# Designing a nanobody against a UspA domain-containing protein

The target is a UspA domain-containing protein from unclassified Candidatus Bathyarchaeota.

Target sequence: MYLDRSVFLRSNILIAIDGSEIGWKALNWAFKFAKSMGSDIVIIHVAPPGFTIKQVVNATCEAPISIVPEPPECVKERILKVLEVLEEARRRAEEVGLKVDFVLRHGDPSREIVKETSKGYSLVIIGHRGFSKHRFGLGSIAEKIVREAQCSVFVVK

Starting nanobody, numbered sequentially along the chain: QVQLVETGGGLVQAGGSLRLSCAASGRDSSKYPRAWFRQAPGTEREFVALINPKGNANYADSVKGRFVISRDNDKNMAYLQMNSLKSEDTAIYYCGAIDAKPSDDDYVVRIRFYWGQGTQVTVSS

Predicted complex (target, then binder):
């Protein structure tokens, strides 16, 4: 009984979520893994380029003068959508007795998710594609993550 | 740590009005954006309204013009005035506070939601 729980069970699971139906299916798999392995879950969402984190947090169209010139009406809609996605994920986790942490990044989804995988995760769970129309094979974001992630990748179809 | 308690739910006729109140307690809770979400049976929890600490409000399209969110920072209260209620407004309404702090990394935010237990609003036809 010298097996350290941290060696066996203290791995964090990263799950990328974008609000697509495949993303929600991937979240359900993340819950199954976390319960069976005793792992913690970190949910990552990547906002489109040009968002500021303050706009997401303050839920306002009052953008600072920074990297986004003027907040269009669609910035307000994106902020509300991000909050809905995160809260729905938290709600689903609560239903199965799990607490989750959230990381919000902004920029290119594949690049930002790959960067996050270097922060001590043992597993990243992703959908095989996001909002893309049905095509054969892996979506381009998923393909880059599989190729470049710093940990094991579980792709949900 | 923030604790939130909703009051003011109940049964109301379509076309009627109802005012929800949300008391918050906890360190620096007056500095967080406050929100209302709702959830009807068999549906996903949906955004209703948000008000930042400076009083700027945002609403879901489905409630614009009918609902008004407000806050009283001195009393650590948030309110949702619901007018012209429709049967599709029937749901459990959750009051929340959103704590989002930048991490040490650029472009990264850690987000925590604090929610109350919810209050039932039922709109009869």
């Amino acid at each position: 009984m010298y097996l350290d729980r941290s060696v066996f069970l203290r791995s964090n699971i990263l799950i990328a979520i974008d609000g697509s139906e495949i993303g929600w299916k991937a979240l359900n798999w993340a819950f199954k893994f976390a319960k069976s392995m005793g792992s913690d879950i970190v949910i990552i969402h990547v906002a489109p380029p040009g968002f500021t984190i303050k706009q997401v947090v303050n839920a306002t169209c009052e953008a600072p003068i920074s990297i986004v010139p003027e907040p269009p009406e669609c910035v307000k809609e994106r902020i509300l959508k991000v909050l809905e996605v995160l809260e729905e994920a938290r709600r689903r986790a609560e239903e199965v007795g799990l607490k989750v942490d959230f990381v919000l990044r902004h920029g290119d989804p594949s690049r930002e998710i790959v960067k996050e995988t270097s922060k001590g995760y043992s597993l990243v769970i992703i959908g095989h594609r996001g909002f893309s129309k049905h095509r054969f094979g892996l979506g381009s974001i998923a393909e880059k993550i599989v190729r470049e992630a710093q940990c094991s990748v579980f792709v949900v179809k | 740590q923030v604790q939130l308690v909703e009051t003011g739910g109940g049964l109301v006729q379509a076309g009627g009005s109802l005012r929800l109140s949300c008391a918050a307690s906890g360190r620096d809770s007056s500095k967080y954006p406050r929100a209302w979400f709702r959830q009807a049976p068999g549906t996903e929890r949906e955004f209703v309204a948000l008000i930042n600490p400076k009083g700027n409000a945002n609403y879901a399209d489905s409630v614009k013009g009918r609902f008004v969110i407000s806050r009283d920072n001195d009393k650590n209260m948030a309110y949702l005035q619901m007018n012209s209620l429709k049967s599709e407004d029937t749901a459990i309404y959750y009051c929340g506070a959103i704590d989002a702090k930048p991490s040490d990394d650029d472009y990264v935010v850690r987000i925590r939601f604090y929610w109350g237990q919810g209050t039932q609003v039922t709109v009869s036809s």

All structures and binding outcomes here are computed predictions, not laboratory measurements.

## CDR3 and the target's strand

Q: How do the binder replacements S103E and F113M compare with the starting sequence?

A: This design outperforms it in silico and becomes the parent sequence, the best so far, on which further replacements are made. In CDR3, S103 has no stable contact, whereas E103 forms a salt bridge with target K119. M113 keeps the phenylalanine's packing against target L86, E87 and F102 but loses R90, and binder I111 gains packing against target F102. Either the charge pair or the flexible methionine could be responsible.

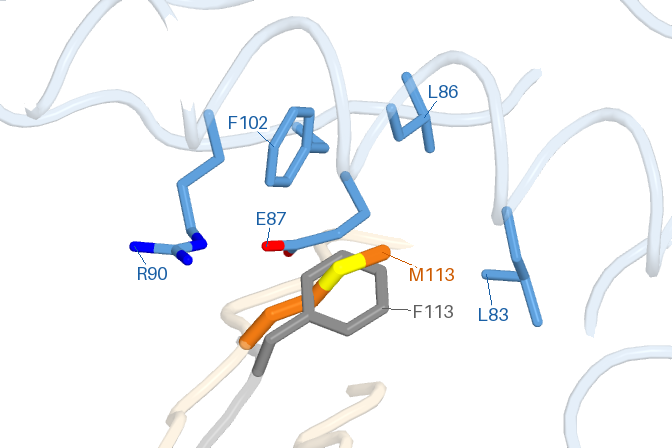
F113M is shown with the old side chain in gray, the new one in orange, and target residues including L86, E87 and F102 in blue. Each close-up shows one of several predicted models, with close polar atoms joined by dashes; a bond that most other predictions lack is treated as absent in the text.

Q: What happens with two tryptophans in CDR3, E103W and D105W?

A: The modelled interaction gets much weaker, and the binder cannot be placed reliably. Tryptophan cannot reproduce the salt bridge from E103 to target K119, while D105 has no stable contact in this parent sequence. Lost charge and added bulk are both possible causes.

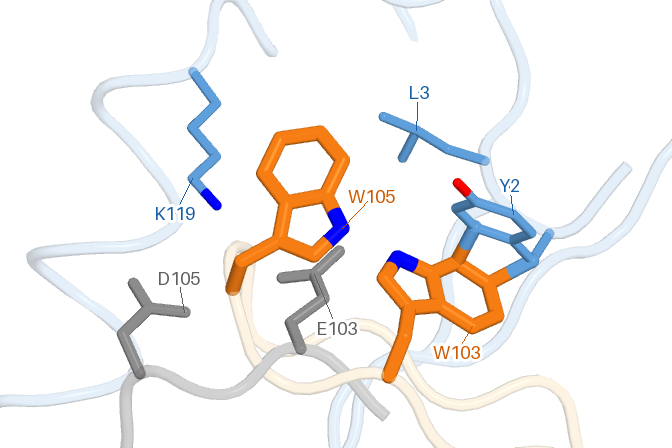
E103W and D105W are shown with target Y2, L3 and K119.

Q: How does D105L fare together with V109T?

A: The design is far inferior by the score, with no dependable binding geometry. In the parent sequence, V109 rests against target I53 and K54, and its backbone hydrogen bonds to that of target L104. Threonine makes this site more polar and leucine removes a charge from the loop, but neither can be blamed alone.

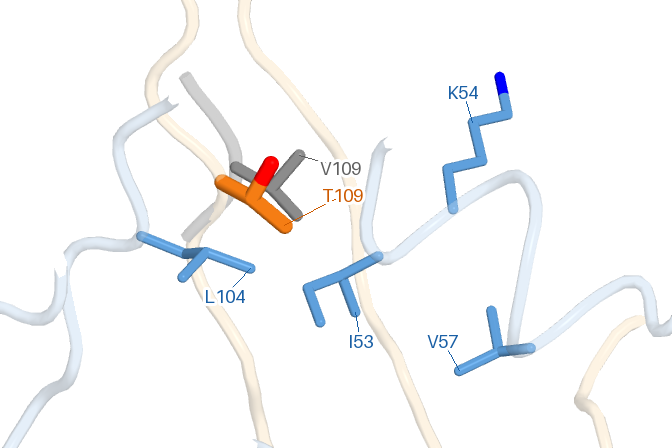
V109T is shown with target I53, K54, V57 and L104.

Q: What follows from the binder replacements K54E in CDR2 and A100M in CDR3?

A: The modelled interaction gets stronger, and both enter the parent sequence. Binder position 54 has no lasting contact with either charge, and M100 touches target V57 as alanine does. Elsewhere, binder Y107 gains a backbone hydrogen bond with target H106, while binder F37 loses target L83. Methionine may fill the nonpolar space better, though the contacts do not clearly explain the gain.

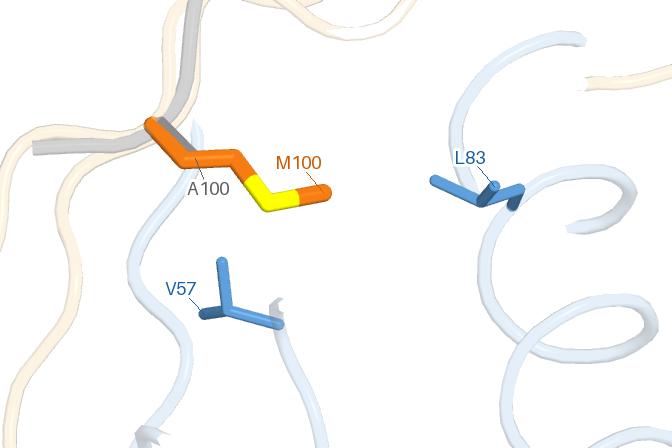
A100M is shown with target V57 and L83.

Q: What is the effect of L50V in CDR2 with V108Y in CDR3?

A: This design underperforms badly in silico, and its position on the target is uncertain. In the parent sequence, L50 only grazes target L83, and V108 lies against target R105. A tyrosine ring may crowd the strand, although shortening L50 could also matter.

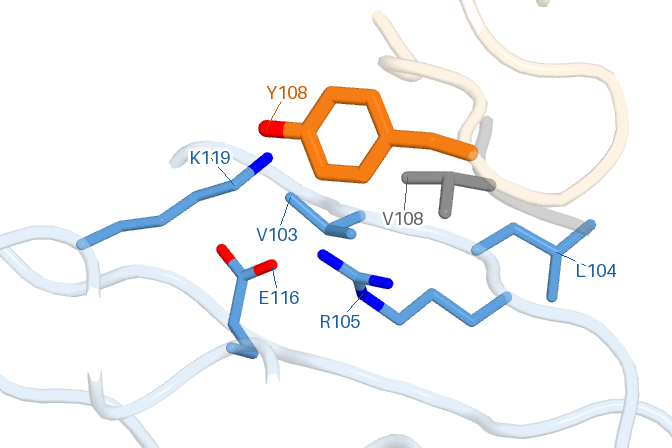
V108Y is shown with target V103, L104 and R105.

Q: How do Y107F and I111L compare with the parent sequence?

A: They are about level by the score and are not carried forward. F107 still leans on target H106, though their backbone hydrogen bond is lost. Like isoleucine, L111 bonds to the backbone of target F102 and contacts F102 and L104. Similar size and chemistry seem to be tolerated at both positions.

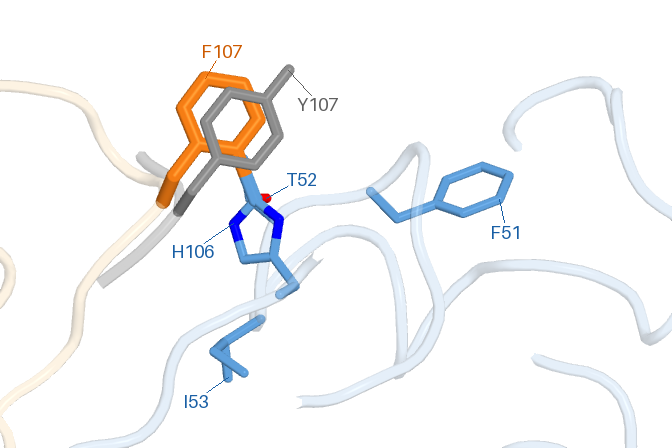
Y107F is shown with target F51, T52, I53 and H106.

Q: What do M100Y and I111K do?

A: The modelled interaction becomes far weaker, and no reliable complex emerges. The parent sequence sets M100 against target V57 and I111 against target F102 and L104. Burying lysine's charge among those nonpolar residues is probably costly, and the rigid tyrosine may contribute.

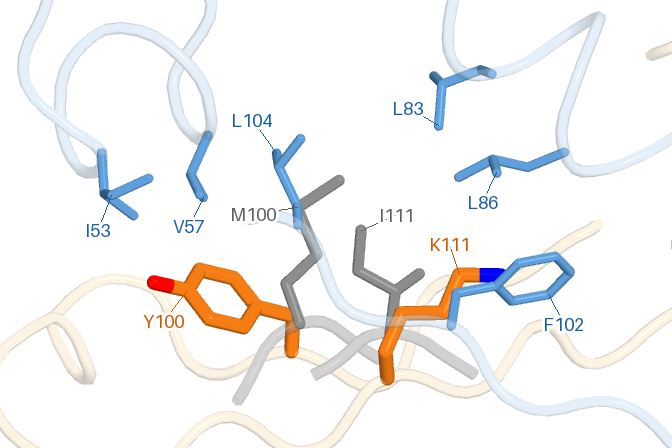
I111K and M100Y are laid onto the parent sequence's pose, with target V57, L83, F102 and L104.

## The charged residues beside the strand

Q: What happens when two CDR3 arginines become serines, R110S and R112S?

A: The design is far inferior by the score and has no trustworthy placement. In the parent sequence, R110 contacts target V103 and forms a salt bridge with target E116, despite the target's positive R105 and K119 nearby. R112 pairs with target D101. Short, neutral serines can supply neither salt bridge, which plausibly explains the loss.

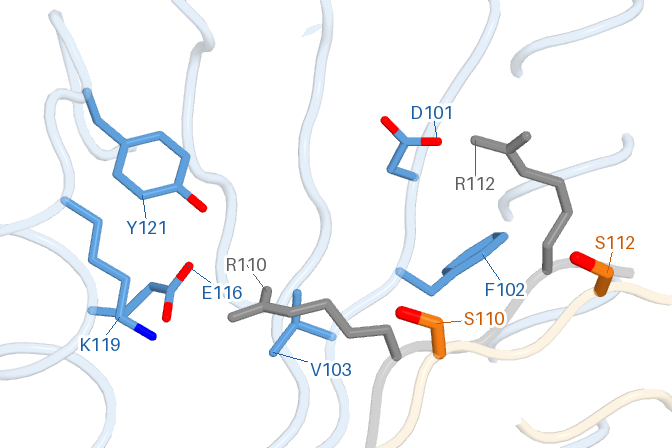
R110S and R112S are shown with target D101, V103 and E116.

Q: How does Y107S fare alongside R110E?

A: The pair underperforms in silico. S107 keeps the backbone hydrogen bond to target H106 but loses the ring's packing. E110 gives up target V103 and E116 and only brushes F102, while binder L50 picks up target A59. Reversing the charge yields no salt bridge with target R105 or K119, suggesting that arginine suits this site better.

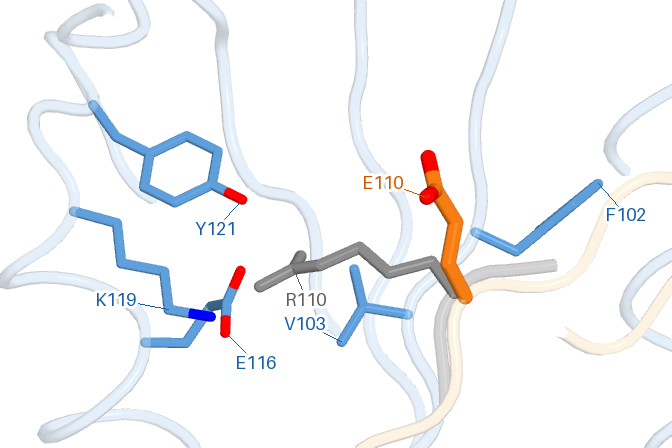
R110E is shown with target F102, V103, E116 and K119.

Q: What about V108D with R110F?

A: The modelled interaction gets weaker. D108 still contacts target R105 and adds a hydrogen bond to H106, but sits near the target's negative E112. F110 rests on target D101, leaving V103 and E116. Binder E103 switches its salt bridge from target K119 to R105, and binder Y107 loses its backbone bond to target H106. Poorer charge matching may outweigh the new hydrogen bond.

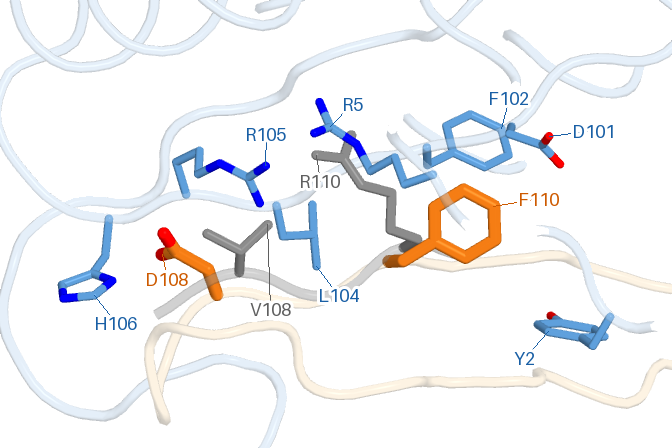
R110F and V108D are shown with target D101, R105 and H106.

## The loops facing target T52 to N58 and H106

Q: What results from P33D in CDR1 with V109T in CDR3?

A: This design is far superior by the score and becomes the parent sequence. D33 lightly touches target V57, where proline has no stable contact. T109 keeps target I53 and the backbone bond to L104 but loses V57. Binder F37 now contacts target L83, L50 meets target V57, and N52 hydrogen bonds to target N58. Binder E44, N58 and I111 lose packing against target E88, K76 and F102, respectively.

The scattered changes suggest that the interface resettles. V109T also appears in the much poorer D105L design, so its partner replacement or the background evidently matters, and neither replacement here is isolated.

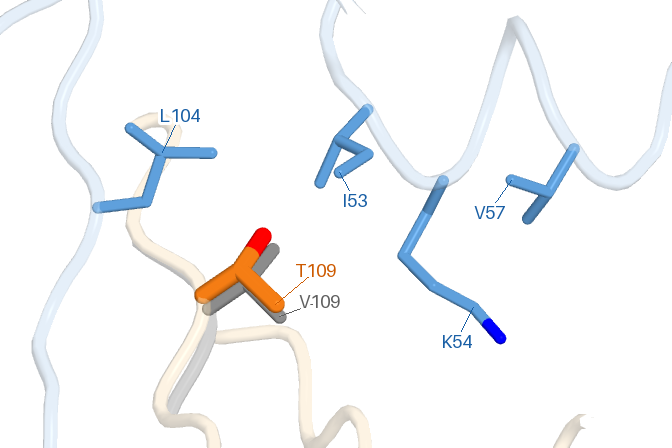
V109T is shown beside target I53, K54, V57 and L104.

Q: How does the design with S30N and Y107N perform?

A: It underperforms by a wide margin in silico. Position 30, in CDR1, has no stable contact either way. Y107 now lies against target T52, whereas N107 contacts target H106. Binder M100 and M113 both lose target L83, and N56 loses its bond to the backbone of target N58. Removing the ring may disturb the wider interface.

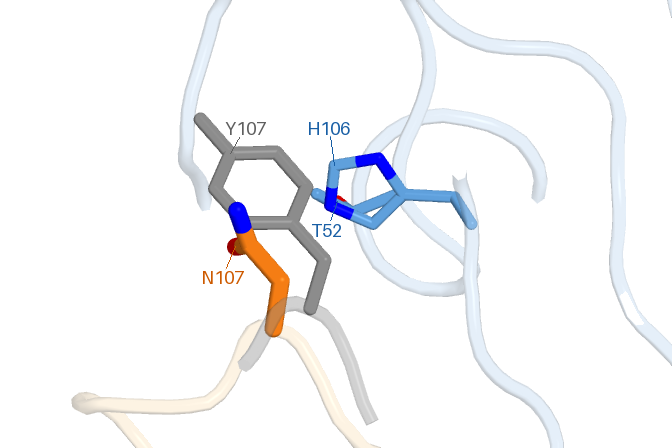
Y107N is shown with target T52 and H106.

Q: What happens when Y107N is paired with R110H?

A: The modelled interaction is much weaker. N107 trades target T52 for packing against H106 and a hydrogen bond to its backbone. H110 loses arginine's salt bridge with target E116 and only skims F102 and V103. Binder M100 and M113 again lose target L83. Both the missing ring and the missing charge could contribute.

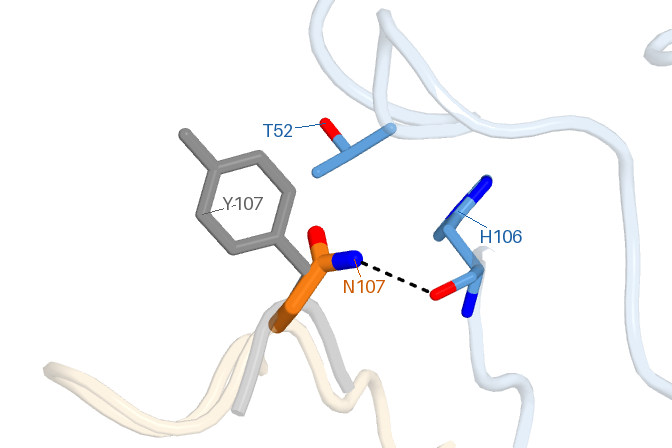
Y107N is shown near target T52 and H106.

Q: And Y107N with R112K?

A: By the score, this design is far inferior. K112 preserves the salt bridge with target D101, while N107 leaves target T52 to contact and hydrogen bond with H106. Binder M113 gains target F102, but M100 loses target V57 and binder N58 loses target L80. With the charge pair intact, suspicion falls on Y107N, whose hydrogen bonds apparently cannot make up for the ring.

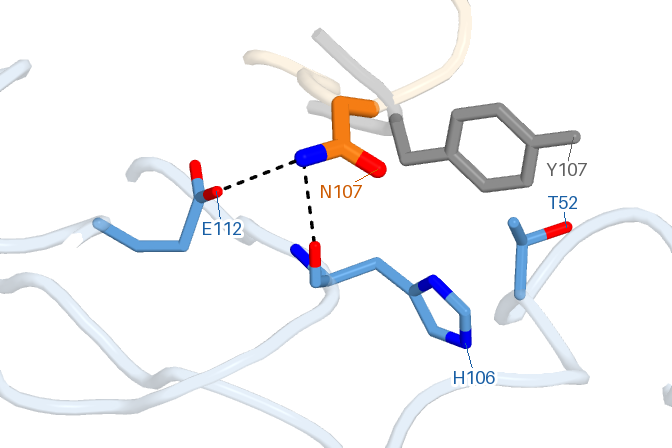
Y107N is shown with target T52, H106 and E112.

Q: What is the effect of Y107R with R112E?

A: The design underperforms heavily in silico. R107 leaves target T52 and forms a salt bridge with target E112, but approaches the target's positive R111 and K115. The binder's new E112 faces target D101, turning a salt bridge into a likely repulsion. Binder F37 and M113 also lose target L83, and M100 loses target I53.

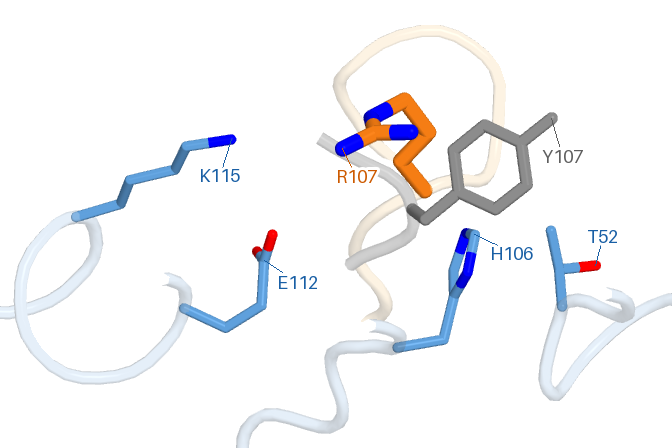
Y107R is shown with target T52, H106, E112 and K115.

Q: How do D33A and Y107W fare?

A: They are inferior by the score. A33 loses the light touch on target V57. W107 keeps target T52, adds G50 and H106, and bonds to the backbone of H106. However, binder M100 loses target V57 and L83, and N56 loses its bond to target N58. Extra contacts around a larger ring may come at the expense of others, though D33A could also be responsible.

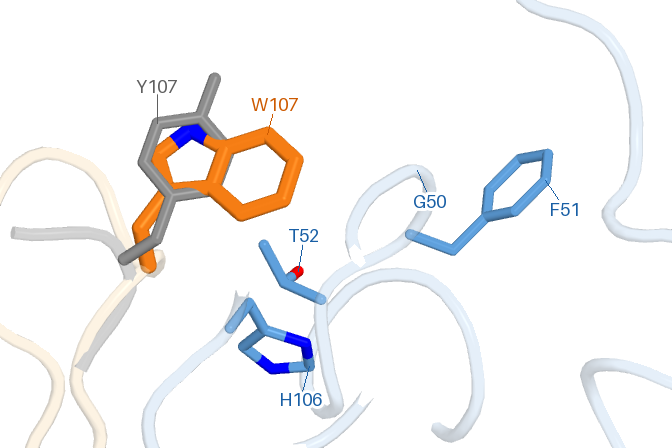
Y107W is shown with target G50, F51, T52 and H106.

## The patch around target V57 and L83

Q: What do L50M in CDR2 and D106V in CDR3 do?

A: The modelled interaction gets far weaker. M50 keeps target V57 and also reaches L83, while V106 grazes target T52, where aspartate has no stable contact. Binder M100 loses target V57, and P102 loses target K54. M50 may compete with M100 for space, or valine may reshape CDR3.

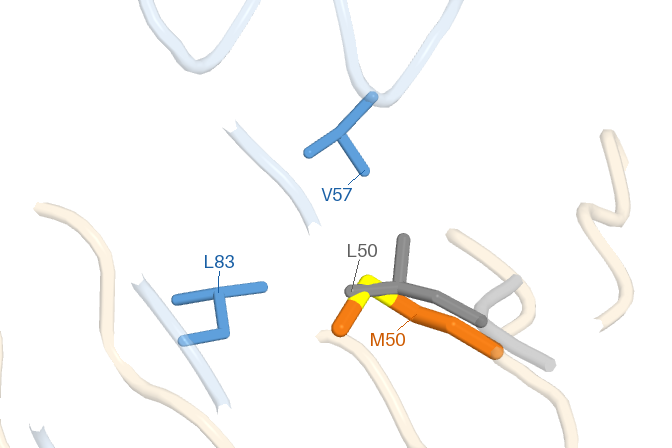
L50M is shown with target V57 and L83.

Q: How does M100W with Y107N compare with the parent sequence?

A: It greatly underperforms in silico. W100 keeps target V57 and L83 and adds I79, but loses I53 and K54. N107 exchanges target T52 for a hydrogen bond to the backbone of H106. Although framework E44 gains a salt bridge with target R92, binder L50 loses target V57, and N52 and N56 lose their bonds to target N58. Tryptophan may push CDR2 away, but every design with Y107N fares this poorly, so its own share is unclear.

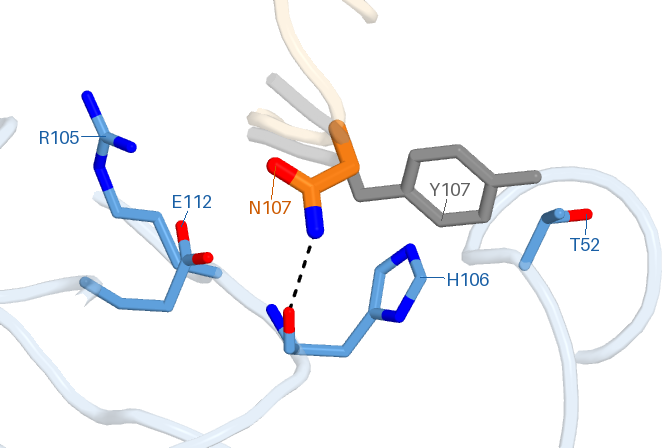
Y107N is shown with target T52, R105, H106 and E112.

## What the target wants from a binder

The best design overall is the one that adds P33D and V109T to S103E, F113M, K54E and A100M. It is far superior to the start by the score, and its interface is predicted with confidence.

Final sequence: QVQLVETGGGLVQAGGSLRLSCAASGRDSSKYDRAWFRQAPGTEREFVALINPEGNANYADSVKGRFVISRDNDKNMAYLQMNSLKSEDTAIYYCGAIDMKPEDDDYVTRIRMYWGQGTQVTVSS

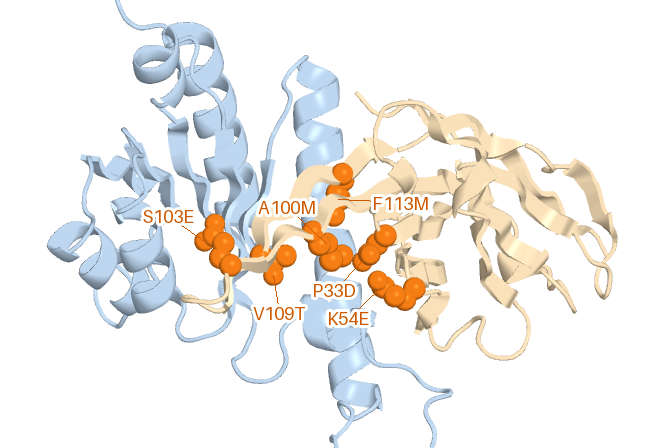
The final complex is shown with the target in pale blue, the binder in pale orange, and side chains that differ from the start as orange spheres.

The predictions favor a CDR3 that runs along the target's strand, with binder T109 and I111 making backbone hydrogen bonds to target L104 and F102. They favor isoleucine or leucine at 111, a compact valine at 108, and tyrosine at 107, where phenylalanine is tolerated in an earlier parent sequence. Flexible methionines at 100 and 113 cover the target's helices around V57 and L83. Binder E103, R110 and R112 supply opposite charges for target K119, E116 and D101, respectively.

Outside CDR3, binder L50, N52 and N56 provide packing and hydrogen bonds around target V57 and N58. Framework F37, F47 and W115 lay aromatic rings along the target helix from L80 to R90, and R45 pairs with target E87, although no design tests these framework positions.

Since the replacements come in pairs, the cautions are inferences. The predictions disfavor losing the ring at 107, removing or reversing the positive charges at 110 and 112, placing a charge at 111, and putting large aromatics at 100 or 108. They also lean against replacing L50 or making the acidic residues at 103, 105 and 106 hydrophobic.